Binder mutations against a bacterial ChrR-like cupin domain protein

The target is a bacterial ChrR-like cupin domain-containing protein.

Target sequence: MFRFDMSTIEWTHFQGSPRFDYHIDYAIAVLGAQPDIGVIDLLVKWAPNAYCHYHRHLAATTTLVLGGEQNLYETTNTGETIHKVRKAGDYALSPGGDLHMEQAGPDGALIFFGFVSADGRLFETLDKDHNTLATATVQEWAAGNIDGGRRTSIG

Starting binder: SEFYRDRSFKRIKRKLQRNSDGSSDADSAKALLKLIYDNFSDETLKRFLKRMKENGVLEALKDFLKKNGLDEELERTLRIEAKIDQ

All structures and binding outcomes here are computer predictions, not measurements.

Binder R5 grazes target Y91. If the starting design, the first baseline, acquires R5Q, which way does predicted binding move? Probably nowhere. The variant has no reliable pose, so glutamine's contacts are unknown, but the arginine seems to contribute little.

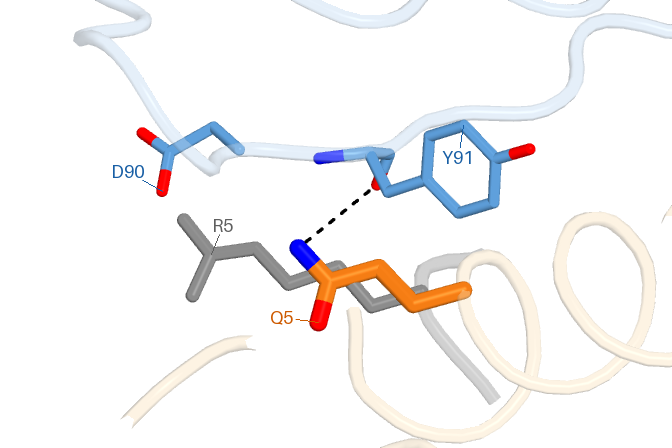
R5Q near target D90 and Y91, with the old side chain gray, the new one orange and target residues blue. Dashes in these pictures mark polar contacts in a single prediction; some don't hold up in repeat predictions, and the text doesn't count them.

Binder Y4, in a loop, rests against target L93. Does Y4N reduce the predicted hold on the target? Yes, it does. No dependable pose emerges, but a small polar amide plausibly covers leucine less well than an aromatic ring.

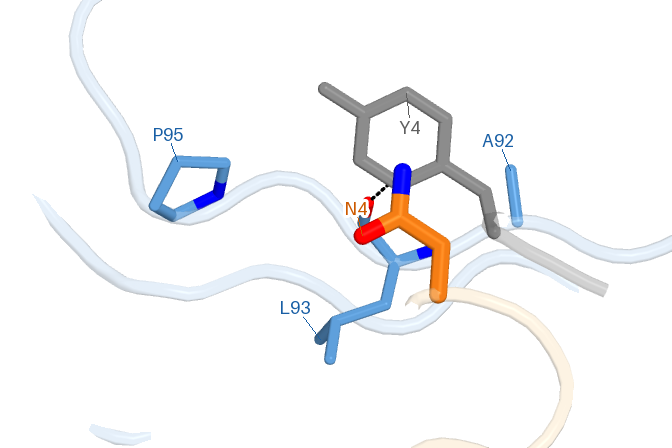
Y4N with target A92, L93 and P95.

Binder A31 contacts target F2 and F4, L32 meets F112, and R47 hydrogen-bonds to the backbone of A88. What is the likely effect of A31N, L32T and R47Q together? A predicted loss in binding. The pose is uncertain. Polar groups may suit the target's phenylalanines poorly, though no single mutation can be blamed.

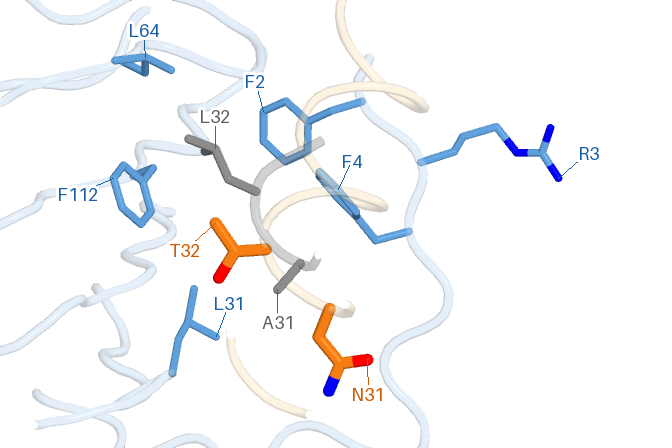
A31N and L32T with target F2, R3, F4, L31, L64 and F112.

Binder I12 lies against target Y91 and T44 against A88, while F48 brushes L64 and G89. Suppose the baseline acquires I12F, T44F and F48T: where does predicted binding go? Downward, most likely. Without a trustworthy pose, crowding from the added rings and lost nonpolar bulk at position 48 are both possible causes.

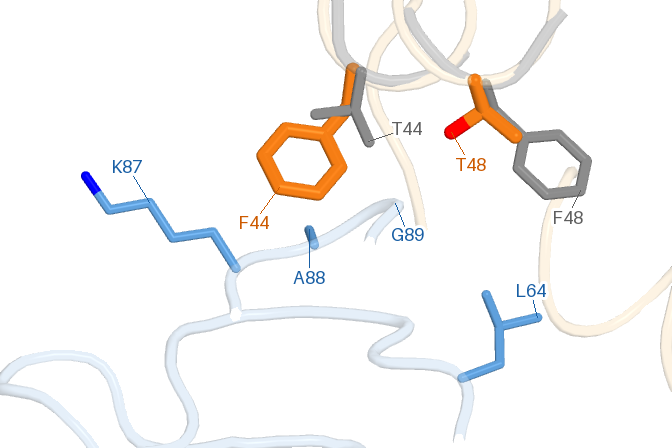
T44F and F48T overlaid on the baseline's pose, with target L64, K87, A88 and G89.

Back at binder R5, with its light touch on target Y91, does R5M loosen the modelled hold? No, the hold is about the same. Methionine settles against target Y91 and A92, but extra nonpolar contact here apparently earns little.

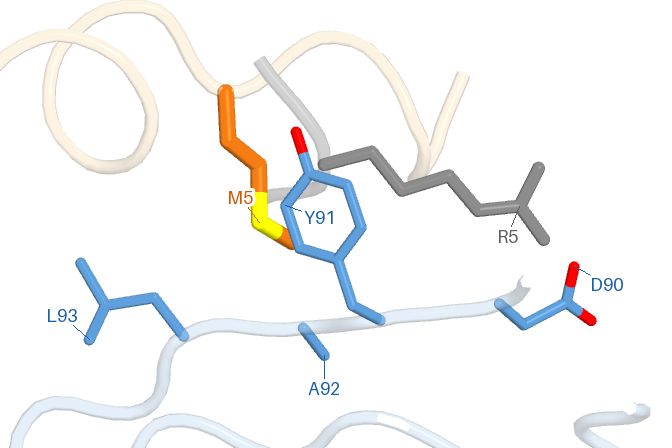
R5M with target D90, Y91, A92 and L93.

Binder F9 contacts target Y91, D27 skims F2 and F4, and L35 nestles among M6, L43 and L66. What should be expected from F9M, D27S and L35Q? Weaker predicted binding. The variant cannot be placed with confidence. Polar glutamine in a hydrophobic patch is a reasonable suspect, but the other mutations may contribute.

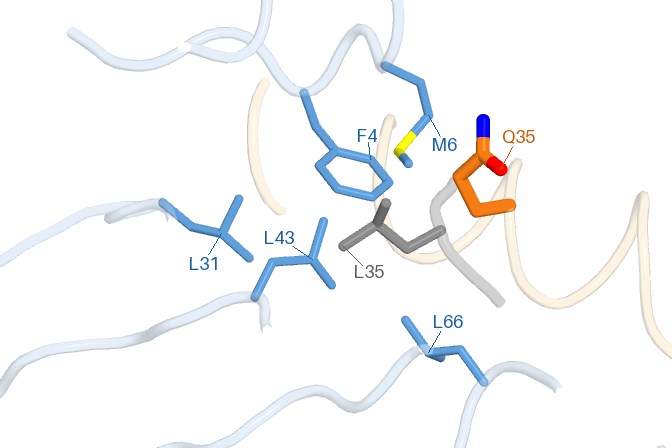
L35Q with target F4, M6, L31, L43 and L66.

Binder S8, in the first helix, sits against target Y91. With S8G, which way does computed binding move? It stays roughly flat. Glycine keeps only faint contact with Y91, which suggests that the serine hydroxyl is dispensable.

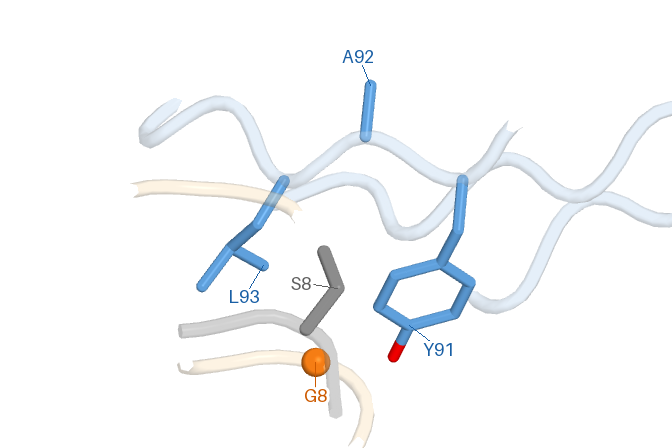
S8G with target Y91, A92 and L93.

Binder I12 also leans on target Y91. Does I12W weaken the predicted hold? No, it is essentially unaffected. The position may tolerate bulk, although the pose is too uncertain to show where tryptophan goes.

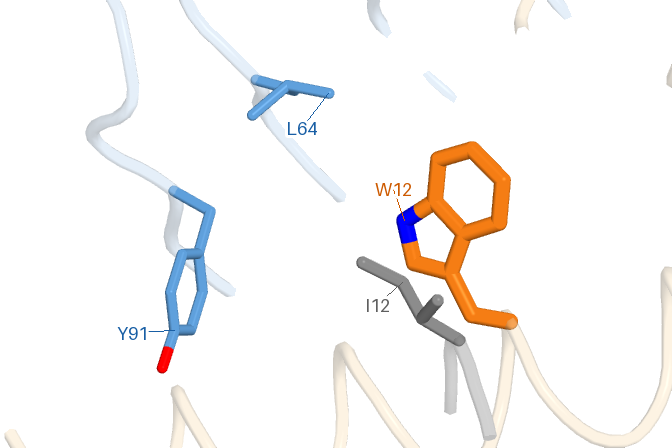
I12W with target L64 and Y91.

Binder S8 contacts target Y91, D25 grazes Q34, and K34 lies against F4. What is the likely effect of S8A, D25A and K34A? A predicted gain, and this variant becomes the baseline. A8 now meets target L93, A25 rests on Q34, and A34 stays with F4. Elsewhere, binder K30 reaches target F2, L35 reaches F4, and D38 forms a salt bridge with R3, while binder S28 leaves target F2 and N39 leaves L66. Small, helix-friendly alanines may allow a closer fit, but the credit belongs to the set.

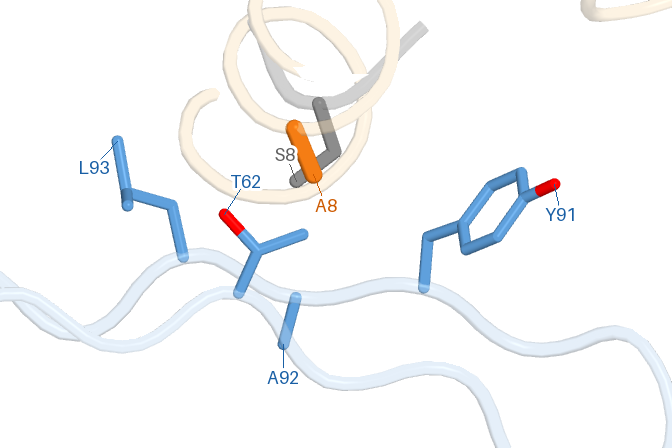
S8A with target T62, Y91, A92 and L93.

Binder Y37, N68 and L78 make no lasting contact with the target. If the baseline takes on Y37V, N68Y and L78E, where does predicted binding go? Downward. The replacements also stay off the target, and binder N39 regains target L66, so the contacts do not explain the loss. The binder's own fold may be disturbed.

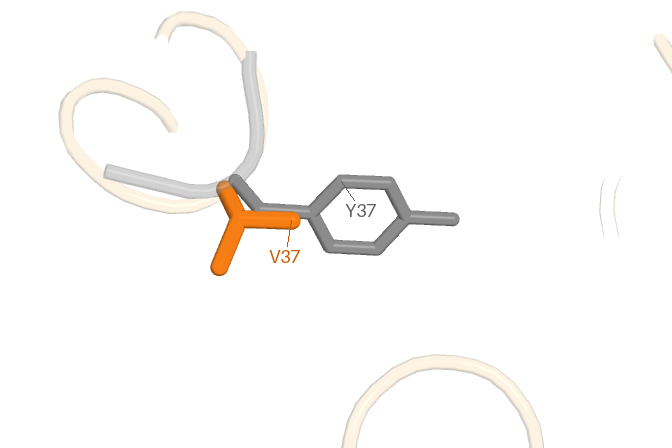
Y37V, with no target residue near enough to draw.

In the current baseline, binder R5 lies against target Y91. Does R5E reduce the modelled hold? No, the hold becomes much firmer, and R5E is carried forward. Glutamate has no steady target contact, yet binder A8 gains a backbone hydrogen bond to target Y91, N39 contacts L66, and F40 reaches L64. Glutamine and methionine made no real difference in the starting design, so removing arginine may not be the whole story. Perhaps a negative charge near the start of the helix steadies it and improves its seating.

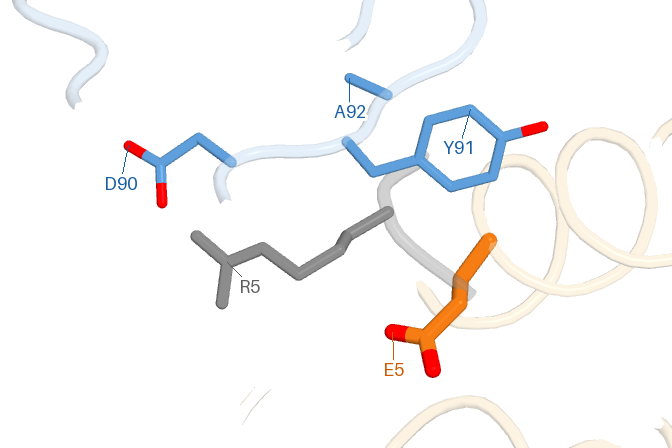
R5E with target D90, Y91 and A92.

Binder L35 fits among target M6, L43 and L66, D38 makes a salt bridge with R3, and F48 contacts L64 and Y91. What is the likely effect of L35F, D38N and F48W? A large predicted loss. No reliable pose remains. Bigger rings could overfill the hydrophobic interface, and asparagine lacks the charge for a salt bridge, but these effects cannot be separated.

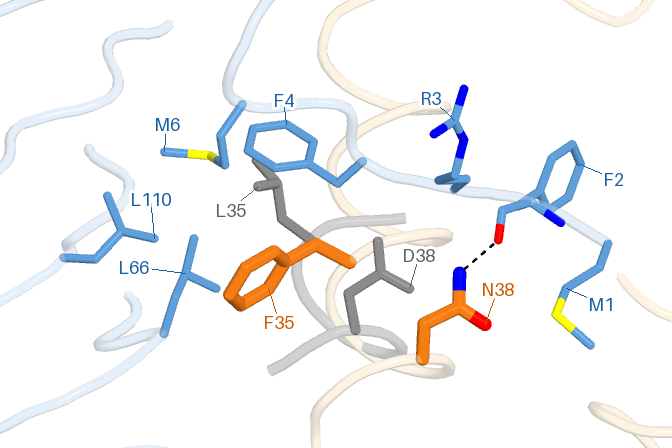
L35F and D38N with target M1, F2, R3, F4, M6, L66 and L110.

Binder I36, in the second helix, presses on target L64. If the baseline acquires I36V, which way does computed binding move? Sharply downward. Valine only brushes target L64 and L66. It is just one carbon smaller, so this spot probably needs isoleucine's full reach.

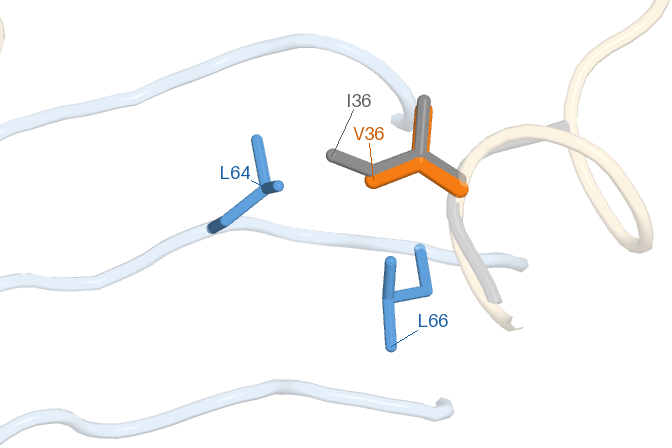
I36V with target L64 and L66.

Binder L32 meets target F112, A34 meets F4, and D38 pairs with R3. Do L32I, A34S and D38W together reduce the predicted hold? Yes, greatly. The pose becomes uncertain. Altered branching, a hydroxyl beside an aromatic ring, and a bulky group in place of a charge could each play a part.

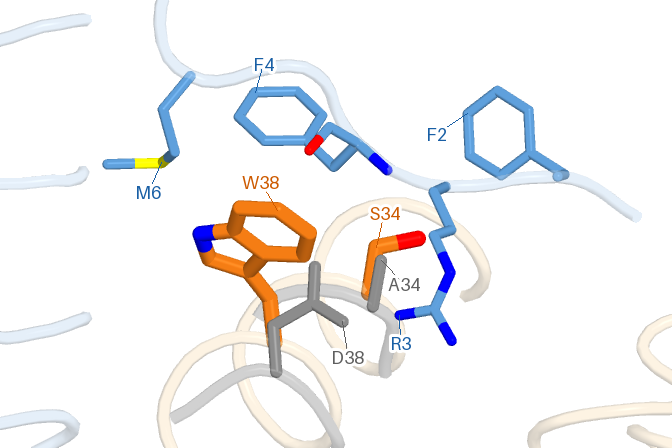
A34S and D38W with target F2, R3, F4 and M6.

Binder Y4 now covers target L93 and P95. What is the likely effect of Y4F? A large loss in predicted binding. Phenylalanine just grazes L93 and gives up P95, while binder R11 loses target L93 and F48 loses Y91. Since asparagine also fares poorly here, both the ring and its hydroxyl seem to matter, although no hydrogen bond from that hydroxyl is evident.

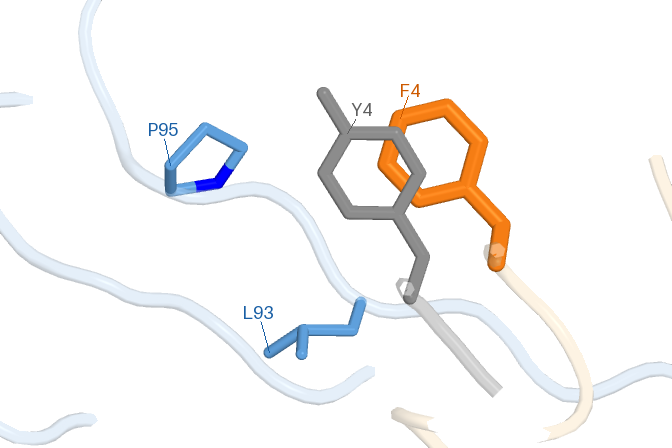
Y4F with target L93 and P95.

Binder K15 forms a salt bridge with target D41. Given K15R, where does predicted binding go? Upward, and the mutation is kept. Arginine preserves the bridge. Binder S1 gains backbone hydrogen bonds to target E74 and K84 and a contact with D98, while the bridge between binder D38 and target R3 disappears. Arginine's longer reach and broader charged group may engage D41 in a way that lets the binder's N-terminus settle.

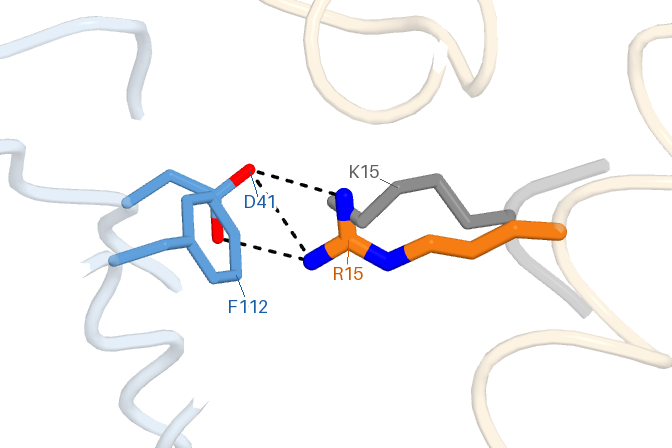
K15R with target D41 and F112.

The best design carries R5E, S8A, K15R, D25A and K34A. It has a confidently modelled interface and is predicted to bind far better than the starting design.

Final binder: SEFYEDRAFKRIKRRLQRNSDGSSAADSAKALLALIYDNFSDETLKRFLKRMKENGVLEALKDFLKKNGLDEELERTLRIEAKIDQ

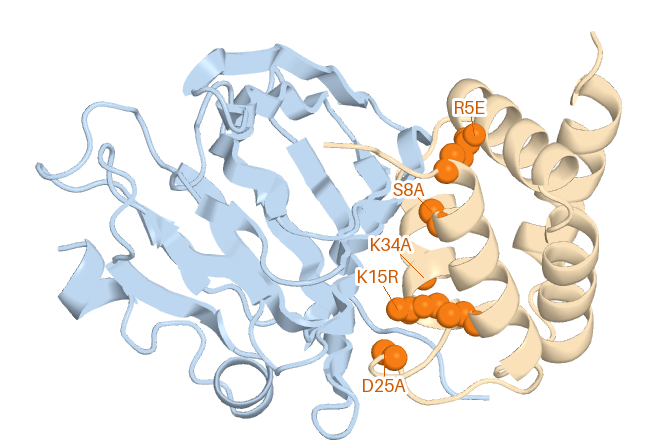
The final complex, with the target pale blue, the binder pale orange and side chains that differ from the start as orange spheres.

The predictions favor a binder that fits the target's hydrophobic strands closely. Binder L32 covers target F112, L35 sits among M6, L43 and L66, and I36, F40 and F48 gather around L64, with small alanines at binder positions 31 and 34 facing target F4. Of these, isoleucine at 36 has the most direct support, since it is the only one tested alone.

Along target Y91 to P95, the predictions favor tyrosine at binder position 4, whose backbone bonds to that of target L93, and nonpolar contact with Y91 from binder A8, F9 and I12. Nearby, binder F3 lies among target L72, K84, R86, A92 and S94. Glutamate is preferred at binder position 5 despite making no steady contact, and arginine at 15, opposite target D41.

The changes to avoid are shortening binder I36 and replacing Y4 with asparagine or even phenylalanine. Combinations that put polar groups or larger rings into the hydrophobic interface also lower predicted binding, and even binder residues away from the target cannot be assumed free to change.